The target is a YraN family protein from unclassified Sorangiineae, and the sequence used may be only one domain of it.

Target sequence: MPRTRKTAAADRIERQARKVLASRKAEDAVVEYLQAQGFDIAARNLRLGHLEIDIVGLRDGLAVLVEVRTRGATAYEKPLASVAGKKRMRLLHAADRLWRGHLSKRPDVARMRIDVAGVTFSPDGSPHVEYIPGAITA

Starting binder, 68 residues: VNLSKEDIAIQLKNIFREMISLRKQMFKYLKEAPPDDEAPRRKIRKDFMDYYNKLKKRFEKLVEEYKQ

Backbone model:
């Protein structure tokens, strides 16, 4: 039973809803960051079977496959460059499939790189992007 | 670097899927919110619809690019 205008249950639901939107807004921020760096965005949330690549960008013969992570301000998180285990394997597998099936066949693509981006949000909602080029290698 | 029609079509499909997902998630959270407190329901609806409309504008822009 609520004892205030805003209950603990209402707080939890609003927080969950904000987290869902935050991941989408984080991808938006990384897209804007890449565009400012001169990349064209070829795809977002690209599905290759059960595999997914958050962002595919193109610049000067380079294709970047970017994994986007939203970073919490209040919880300990692993270093941004530390992508390991099943997630790393999925990204490498998706990259291989995309290269062999599509990117290597494009005349405007000569090479590929897998990057990781972390996004944190200030209290006013503004994003800060931390970007690690080449964070994942085979 | 120019986006191909194939690249645009992939993005259109993904945006449409995301718009559907956002509406489903919005209604899920509206249903879970306490029924005796309209303030959290109003905020959830506003935040989700603001982002949904941003996606809709991006979808419409890409449709125009696809037609060219």
């Amino acid at each position: 039973m609520p004892r205030t205008r805003k209950t603990a249950a209402a707080d939890r639901i609003e927080r969950q809803a904000r987290k869902v939107l935050a991941s989408r807004k984080a991808e938006d921020a990384v897209v804007e960051y890449l565009q400012a760096q001169g990349f064209d965005i070829a795809a977002r949330n690209l599905r290759l079977g059960h595999l997914e690549i958050d962002i595919v960008g193109l610049r000067d013969g380079l294709a970047v496959l970017v994994e986007v992570r939203t970073r919490g301000a209040t919880a300990y998180e692993k270093p941004l460059a530390s992508v390991a285990g099943k997630k790393r394997m999925r990204l490498l597998h998706a990259a291989d499939r995309l290269w062999r099936g599509h990117l290597s066949k494009r005349p405007d693509v000569a090479r590929m790189r897998i990057d990781v981006a972390g996004v944190t949000f200030s209290p006013d909602g503004s994003p800060h992007v931390e970007y690690i080029p080449g964070a994942i290698t085979a | 670097v120019n986006l191909s029609k194939e690249d645009i079509a992939i993005q259109l499909k993904n945006i449409f899927r995301e718009m559907i997902s956002l509406r489903k998630q919005m209604f899920k959270y509206l249903k879970e919110a306490p029924p005796d407190d309209e303030a959290p329901r109003r905020k959830i609806r506003k935040d989700f619809m603001d982002y949904y409309n941003k996606l809709k504008k991006r979808f419409e822009k890409l449709v125009e690019e696809y037609k060219q």

Every structure and every ranking described here was computed; no measured affinity stands behind any of them.

The first design took the starting binder as its template and carried three substitutions: Asn14 to Gln and Glu32 to Gln on the first helix, and Tyr51 to Phe on the second. It came out behind the template in the prediction, so the template stayed as it was. In the template, the side chain of Asn14 hydrogen-bonded to the backbone of the target's Arg44 and Asn45; Gln14 kept only the bond to Asn45. Position 32 lay against the target's Ile13 before and after. Tyr51 had rested on the target's Leu21, Arg24, Lys25 and Asp28 and hydrogen-bonded to Asp28. Phe51 has no hydroxyl, so that bond went, and the contact with Leu21 went too. Lost hydrogen bonding may explain the lower rank, but the three changes can't be separated.

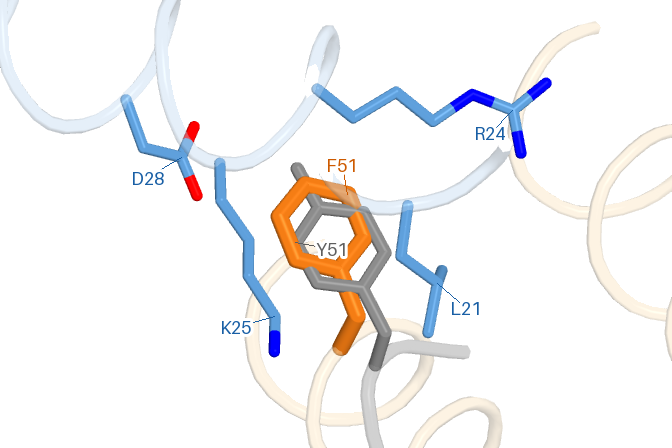
Close-up of Tyr51 to Phe, with the old side chain in gray, the new one in orange, and the target's Leu21, Arg24, Lys25 and Asp28 in blue. Dashes in these pictures mark polar contacts in a single prediction; some don't hold up in repeat predictions, and the text doesn't count them.

The second design changed three residues along one stretch of the first helix: Glu18 to Lys, Ser21 to Ile and Gln25 to Arg. It ranked far lower than the template and was not carried forward. All three positions face the target's Arg24. Glu18 had formed a salt bridge with it, Gln25 a hydrogen bond, and Ser21 had only grazed it. The model could not settle on a dependable placement for the new design, so its contacts can't be read. A likely reason is charge: two new positive side chains were set near a positive arginine, and a favorable negative one was removed.

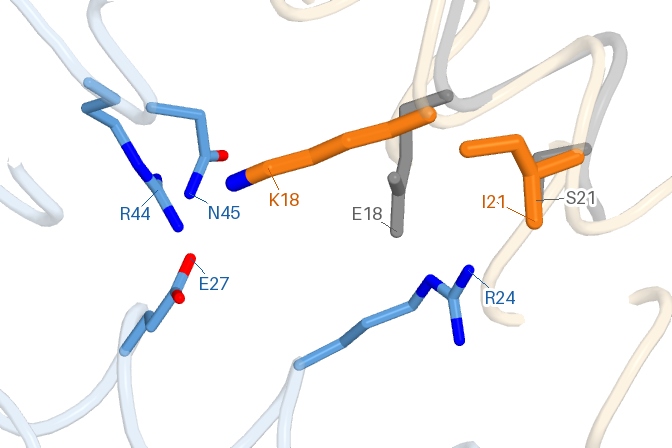
Close-up of Glu18 to Lys and Ser21 to Ile, with the variant laid onto the earlier design's pose and the target's Arg24, Glu27, Arg44 and Asn45 drawn.

The third design had a single substitution, Ala33 to Leu, in the loop that joins the two helices. It came out ahead in the prediction and became the new template. Ala33 had made no steady contact with the target. Leu33 reached the target's Ala10 and Ile13, and on the second helix Ile44 now touched the target's Ala17. The probable reason is size and polarity: a larger nonpolar side chain covered nonpolar target surface that alanine was too short to reach. Because this was the only change, the gain belongs to it.

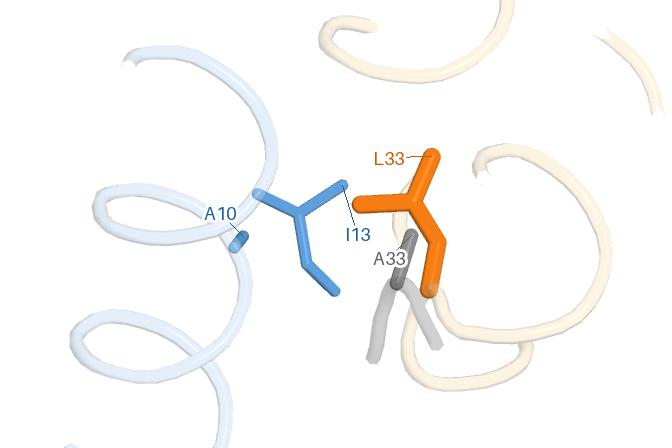
Close-up of Ala33 to Leu beside the target's Ala10 and Ile13.

Next came Asp7 to Arg, alone, near the start of the first helix. This design ranked lower, and the template was kept. Asp7 had formed a salt bridge with the target's Arg106. Arg7, with the opposite charge, paired instead with the target's Asp40 and lay against it. Elsewhere, the binder's Ser21 gained a hydrogen bond to Arg24, while Gln11 lost its bond to the backbone of Ile41 and Phe48 lost contact with Val20. One salt bridge had simply replaced another, so the charge swap offered no obvious net gain, and the small losses nearby may have tipped the balance.

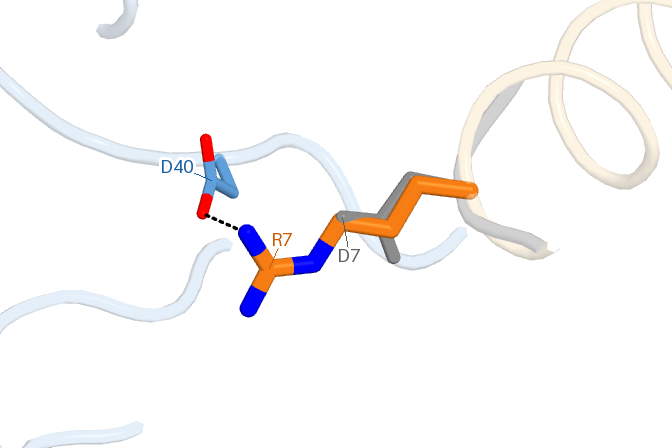
Close-up of Asp7 to Arg, with the old binder laid onto the new pose and the target's Asp40 drawn.

Three substitutions on the first helix followed together: Leu3 to Phe, Glu18 to Gln and Glu32 to Tyr. The design fell behind the template, which stayed in place. Phe3 touched more of the target than Leu3 had, adding Ile41 and Ala42 to Asp40. Gln18 gave up the salt bridge with Arg24 but hydrogen-bonded to both Arg24 and Asn45. Tyr32 stayed against Ile13, as Glu32 had. On the other side of the ledger, Gln11 lost its hydrogen bond to the backbone of Ile41, and Tyr51 lost contact with Leu21. With contacts both gained and lost, the interface doesn't clearly explain the lower rank, nor show which change was responsible.

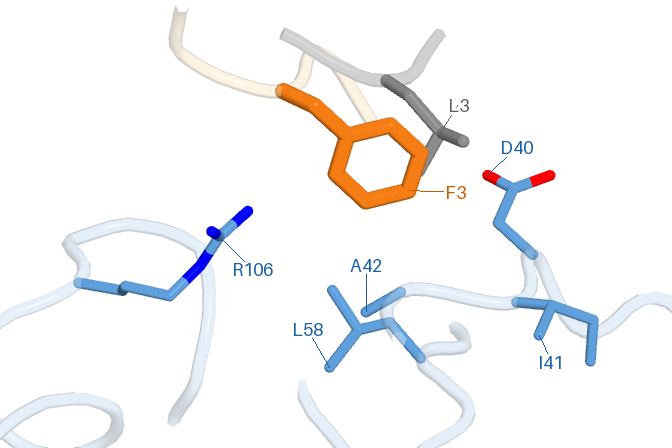
Close-up of Leu3 to Phe among the target's Asp40, Ile41, Ala42, Leu58 and Arg106.

The next design carried Asp47 to Ala on the second helix, and nothing else. It ranked lower than the template and was set aside. Position 47 sits at the edge of the interface, where both the old aspartate and the new alanine only grazed the target's Leu21. The other shifts were small: Pro40 picked up contact with Ala10, Pro34 lost its own contact there, and Phe48 no longer touched Val20. These contacts don't account well for the result.

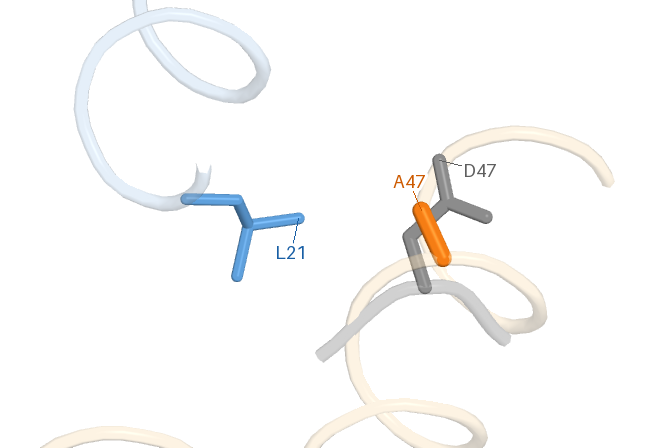
Close-up of Asp47 to Ala near the target's Leu21.

Ser21 to Arg, another lone substitution, put a long, positively charged side chain in the middle of the first helix. The prediction called it level with the template, which was kept. Ser21 had hardly met the target's Arg24. Arg21 extended farther but ended up close to both Arg24 and Arg47, two residues of its own charge. Greater reach without an oppositely charged partner is a plausible reason for the lack of gain.

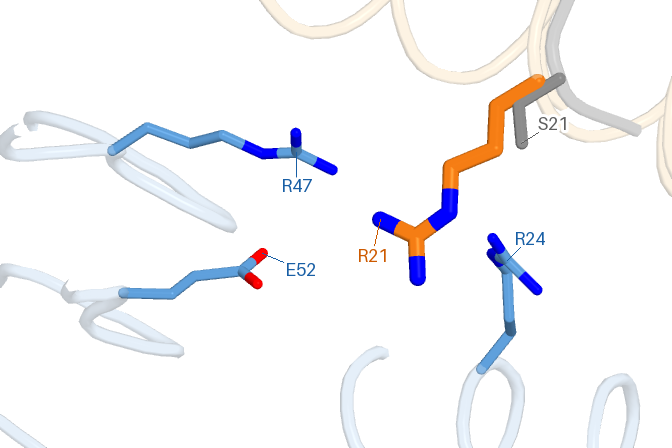
Close-up of Ser21 to Arg, with the target's Arg24, Arg47 and Glu52 drawn.

Then three substitutions arrived at once: Glu18 to Gln and Tyr29 to Phe on the first helix, and Asp36 to Pro in the loop. This design ranked higher and became the new template. Gln18 replaced the salt bridge with the target's Arg24 by a hydrogen bond and also touched Asn45. Phe29 rested on the same four target residues as Tyr29 had: Ile13, Gln16, Ala17 and Val20. Position 36 made no steady contact either way. Tyr51, unchanged, gained a hydrogen bond to the backbone of Arg24. Phenylalanine suits the largely nonpolar patch around position 29, where the tyrosine hydroxyl had no recorded partner, but the improvement belongs to the trio and can't be assigned to one member.

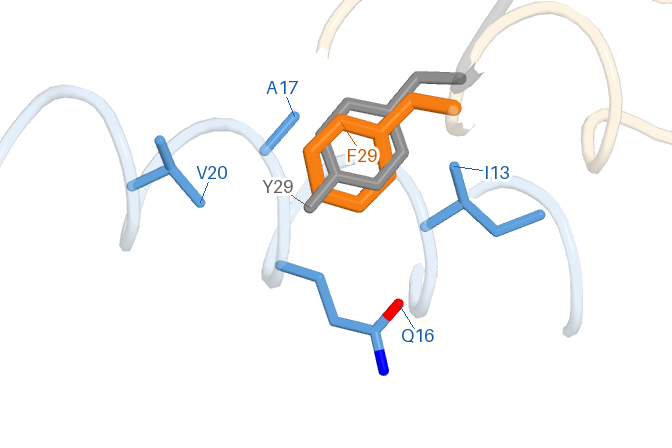
Close-up of Tyr29 to Phe against the target's Ile13, Gln16, Ala17 and Val20.

Lys43 to Arg was tested alone on the second helix. It drew even with the template, which was retained. Lys43 had made no steady contact; Arg43 formed a salt bridge with the target's Glu14. The opposite charges are well matched, yet the new bridge brought no predicted advantage, perhaps because a single charged pair at the surface adds little.

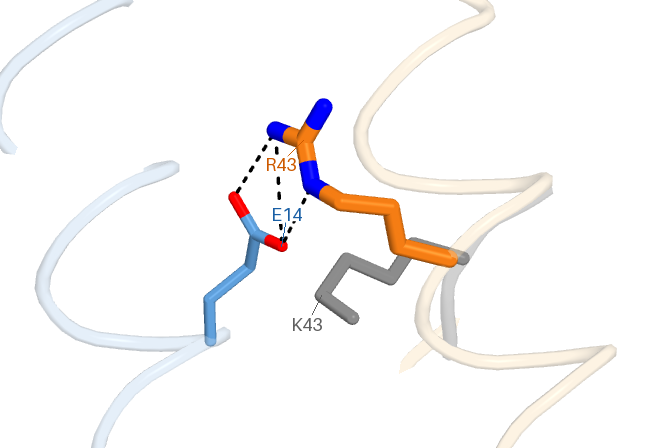
Close-up of Lys43 to Arg beside the target's Glu14.

Gln11 to Arg, on the first helix, was also a single change. The design came out behind, and the template held. Gln11 had used its side chain to hydrogen-bond to the backbone of the target's Ile41 while touching Ala42. Arg11 made a salt bridge with Asp40 instead, and the whole pose shifted. Asp7 lost its salt bridge with Arg106, and Gln18 exchanged its hydrogen bond to Arg24 for one to Arg44. The likely trouble is that a longer, charged side chain did not fit where a neutral one had met the strand, and the rest of the binder moved with it.

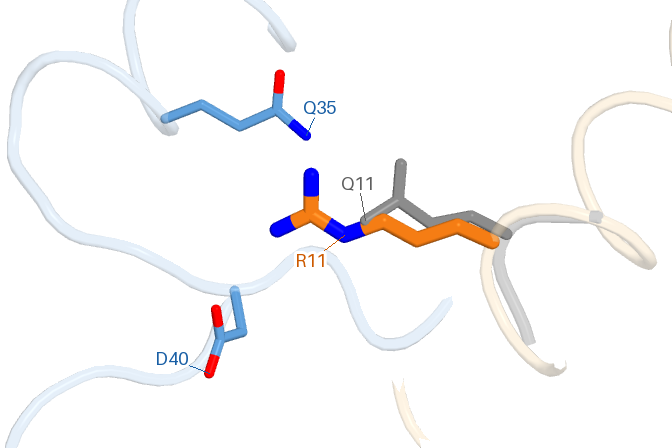
Close-up of Gln11 to Arg, with the old binder laid onto the new pose and the target's Gln35 and Asp40 drawn.

The following design combined Val1 to Met at the first residue, Gln25 to Glu on the first helix and Phe48 to Trp on the second. It ranked far below the template, which was kept. Val1 had touched the target's Leu58; Met1 only brushed Asp40. Gln25 had hydrogen-bonded to Arg24, but Glu25 made no steady contact, despite its opposite charge. Trp48 covered the same Ala17, Val20 and Leu21 as Phe48. Gln11 lost touch with Ala42, and Gln18 lost its contacts with Arg24 and Asn45. Tryptophan's extra bulk may have disturbed the fit, though the bundle doesn't prove it.

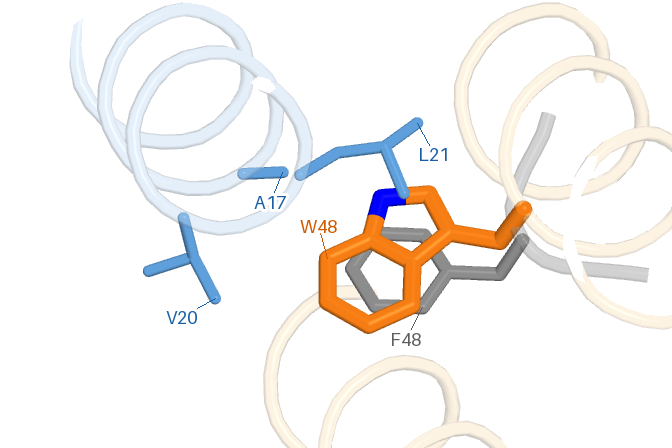
Close-up of Phe48 to Trp over the target's Ala17, Val20 and Leu21.

Another trio followed: Arg17 to Ala on the first helix, with Pro40 to Phe and Lys43 to Glu on the second. It too landed far behind, and the template was unchanged. Arg17 had hydrogen-bonded to the backbone of the target's Asn45 and lain against Arg47, despite their like charges; Ala17 on the binder made no steady contact. Phe40 touched Glu14 and Arg18, where Pro40 had touched only Glu14. Glu43 formed a salt bridge with Arg18. The pose shifted, and Gln11, Gln18 and Leu33 each lost a contact. Those local gains on the second helix evidently did not offset the disruption, but no single change can be blamed.

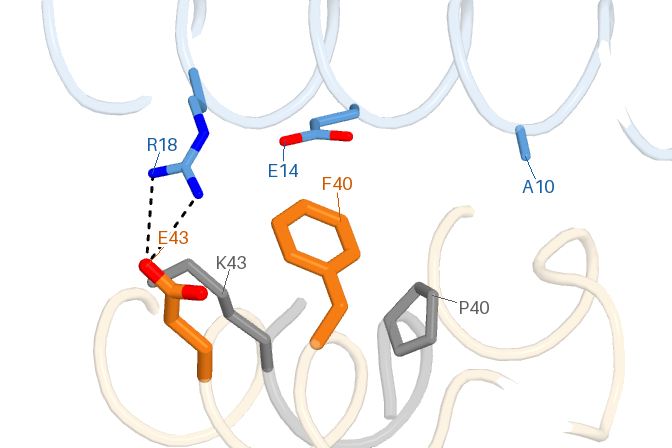
Close-up of Pro40 to Phe and Lys43 to Glu near the target's Ala10, Glu14 and Arg18.

Position 11 changed again, this time from Gln11 to Tyr with nothing else altered. The design ranked lower, and the template was kept. Tyr11 looked good locally: its side chain hydrogen-bonded to the backbone of both Ile41 and Ala42 and lay against both residues, more than Gln11 had managed. But Gln18 lost its hydrogen bond to Arg24 and its contact with Asn45. The larger aromatic ring may have gained its own contacts at the expense of its neighbor's.

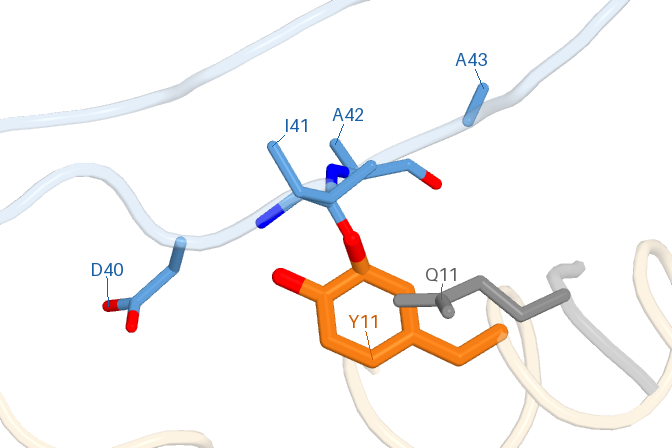
Close-up of Gln11 to Tyr along the target's Asp40, Ile41, Ala42 and Ala43.

Leu3 to Lys and Gln11 to Ser on the first helix were then joined by Tyr51 to Phe on the second. This design placed far below the template and was dropped. Leu3 had rested on the target's Asp40, Ile41 and Ala42; Lys3 only skimmed Ile41. Ser11 was too short to keep the hydrogen bond to the backbone of Ile41 and just met Ala42. Phe51 still covered Leu21, Arg24 and Lys25 but lost Tyr51's contact with Asp28 and its hydrogen bonds to Asp28 and the backbone of Arg24. Contact was thinned at all three sites, which fits the large drop without dividing the blame.

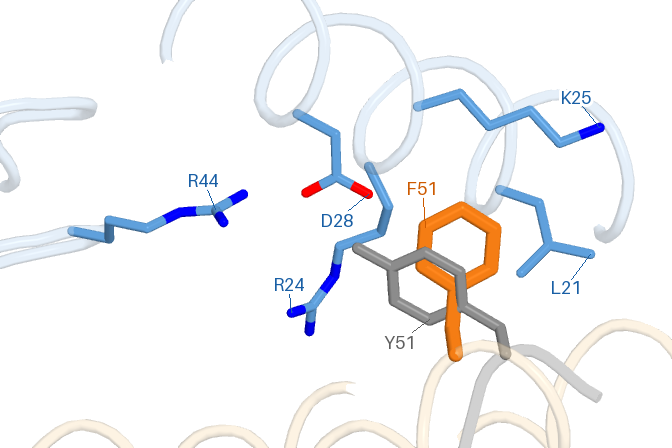
Close-up of Tyr51 to Phe, with the target's Leu21, Arg24, Lys25, Asp28 and Arg44 drawn.

The next three substitutions were Asp7 to Leu and Phe29 to His on the first helix, and Phe48 to Ile on the second. The prediction again put the design far behind, and the template remained. Leu7 gave up the salt bridge with the target's Arg106 and touched Leu46 and His102. His29 kept only Ile13 of the four residues Phe29 had covered, and Ile48 kept only Leu21 of three. The pose shifted as well. A more polar ring at 29 and a smaller side chain at 48 probably left nonpolar surface less well covered, though the loss at 7 may have contributed.

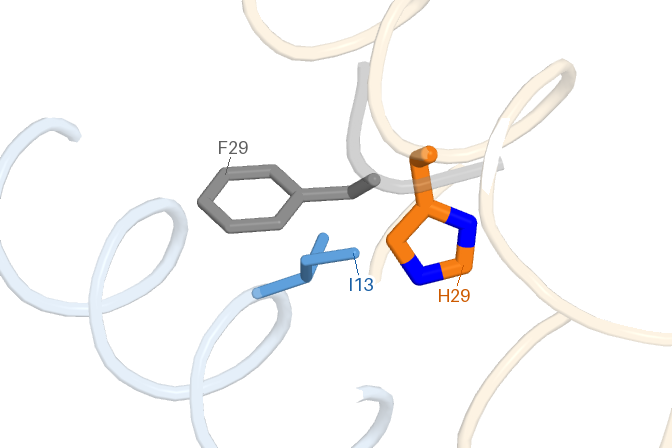
Close-up of Phe29 to His, with the old binder laid onto the new pose and the target's Ile13 drawn.

Three substitutions already met separately or in other company then came together: Asp7 to Arg on the first helix, with Lys43 to Arg and Tyr51 to Phe on the second. This design ranked higher and became the new template. Arg7 formed a salt bridge with the target's Asp40, and Arg43 one with Glu14. Phe51 kept contact with Leu21, Arg24, Lys25 and Asp28 while losing the tyrosine's hydrogen bonds. Gln11 now hydrogen-bonded to Gln35, Asn14 to the backbone of Ile41, and the backbone of Gln18 to Arg24. Some contacts went, including Gln11 with Ala42 and Pro40 with Glu14. The two new charge pairs are sensible chemistry, but Asp7 to Arg had ranked lower by itself on an earlier template, and the contacts don't settle why the combination did better.

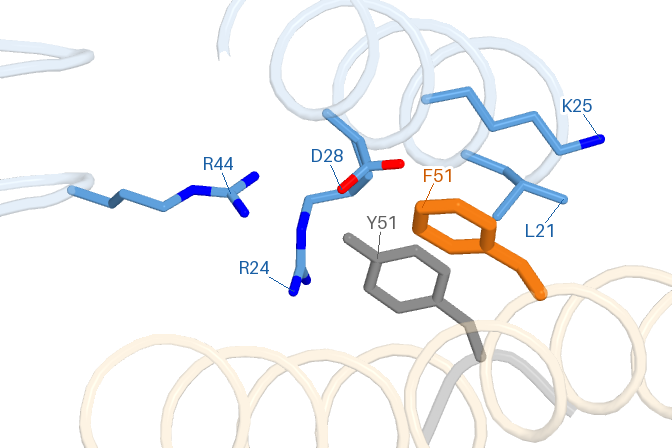
Close-up of Tyr51 to Phe, with the target's Leu21, Arg24, Lys25, Asp28 and Arg44 drawn.

On this template, the second helix took three substitutions: Asp47 to Glu, Phe51 to Asn and Arg58 to Glu. The design dropped far down the ranking, and the template stood. Glu47 only grazed Arg18 and Leu21. Asn51 kept no more than slight contact with Leu21 and Arg24. Arg58 had formed salt bridges with the target's Asp28 and Glu32, and Glu58 made no steady contact at all. The new hydrogen bonds from Gln11, Asn14 and the backbone of Gln18 disappeared too. Placing a negative charge where the target offers two acids is a likely part of the problem, alongside the loss of the aromatic ring at 51.

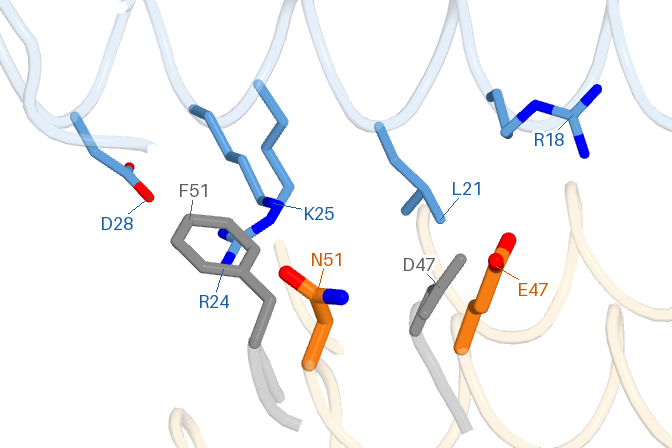
Close-up of Phe51 to Asn and Asp47 to Glu, with the target's Arg18, Leu21, Arg24, Lys25 and Asp28 drawn.

Arg7 to Leu on the first helix was next combined with Pro40 to Asp and Phe48 to Arg on the second. It finished far behind the template, which was kept. Arg7 had paired with the target's Asp40, Pro40 had lightly met Ala10 and Glu14, and Phe48 had rested on Ala17 and Leu21. The model gave no trustworthy pose for the new design, so its replacement contacts are unknown. Losing a charge pair while putting a charged side chain over a nonpolar patch would plausibly weaken the predicted interface.

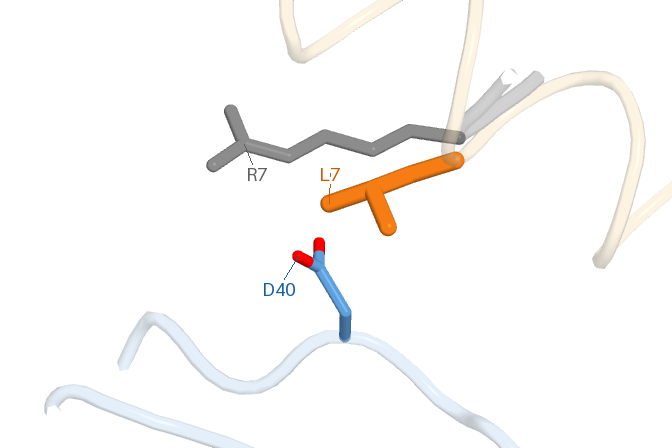
Close-up of Arg7 to Leu, with the variant laid onto the earlier design's pose and the target's Asp40 drawn.

Asp37 to Ser, alone in the loop, ended up on a par with the template and was not carried forward. Asp37 had lain against the target's Ala10, and Ser37 touched it only lightly. Alanine offers no charge for aspartate to pair with, which may be why the smaller neutral side chain made little difference.

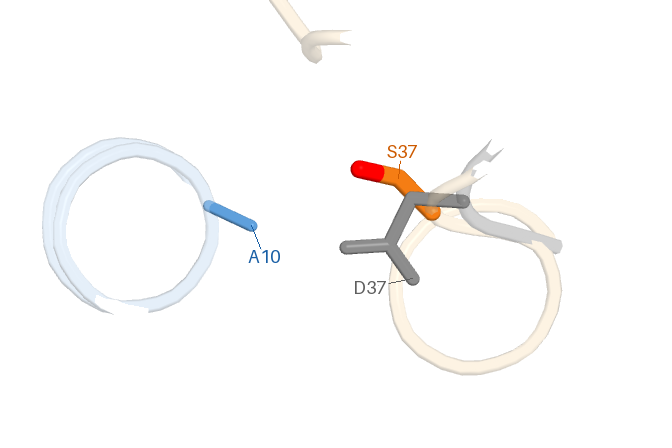
Close-up of Asp37 to Ser beside the target's Ala10.

The best design overall was therefore the one combining Ala33 to Leu; Glu18 to Gln, Tyr29 to Phe and Asp36 to Pro; and Asp7 to Arg, Lys43 to Arg and Tyr51 to Phe. The prediction placed it far ahead of the starting binder, with a confident interface.

Best design: VNLSKERIAIQLKNIFRQMISLRKQMFKFLKELPPPDEAPRRRIRKDFMDFYNKLKKRFEKLVEEYKQ

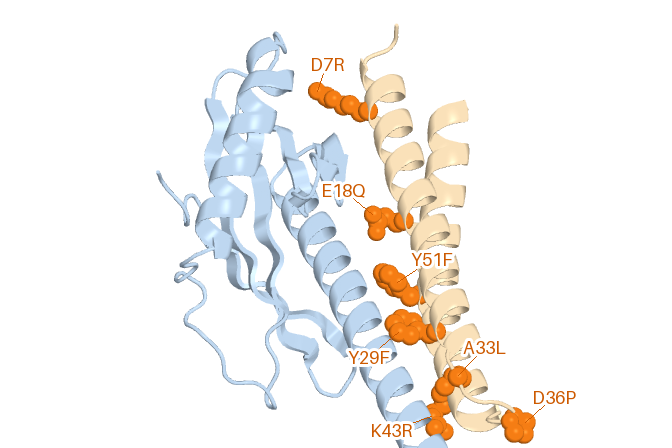
The whole complex, with the target in pale blue, the binder in pale orange, and the side chains that differ from the start shown as orange spheres.

What the predictions favor for this target is a nonpolar core with matched polar and charged contacts around it. The core is formed by binder positions 29, 33, 44 and 48, which cover the target's Ala10, Ile13, Ala17 and Leu21. The clearest lesson is at 33, where leucine alone improved the ranking over alanine. Phenylalanine is the best-supported choice at 29 and 48: histidine at 29, and tryptophan, isoleucine or arginine at 48, appeared only in designs that ranked far lower, though always with other changes.

Position 11 favors glutamine. Arginine and tyrosine each ranked lower there alone, even with new contacts of their own, so a substitution should be judged by its effect on neighbors as well as by its local fit. Near the target's Arg24, positions 18, 21 and 25 seem best kept neutral and able to hydrogen-bond; adding positive charge there brought no gain by itself at 21 and accompanied a steep drop at 18 and 25.

At the edges, positive side chains suit the target's acids: position 7 facing Asp40, 43 facing Glu14, and 54 and 58 facing Asp28 and Glu32. The support is uneven. Arginine at 43 alone changed nothing, arginine at 7 helped only in company, and 54 was never varied. Position 51 wants a broad aromatic side chain, but the choice between tyrosine and phenylalanine remains open, since phenylalanine appeared in both higher- and lower-ranked combinations. Aspartate is worth keeping at 47, even though its contacts don't show why. What to avoid is negative charge beside the target's acids, charged or undersized side chains over the nonpolar core, and bulk that pushes the first helix out of place.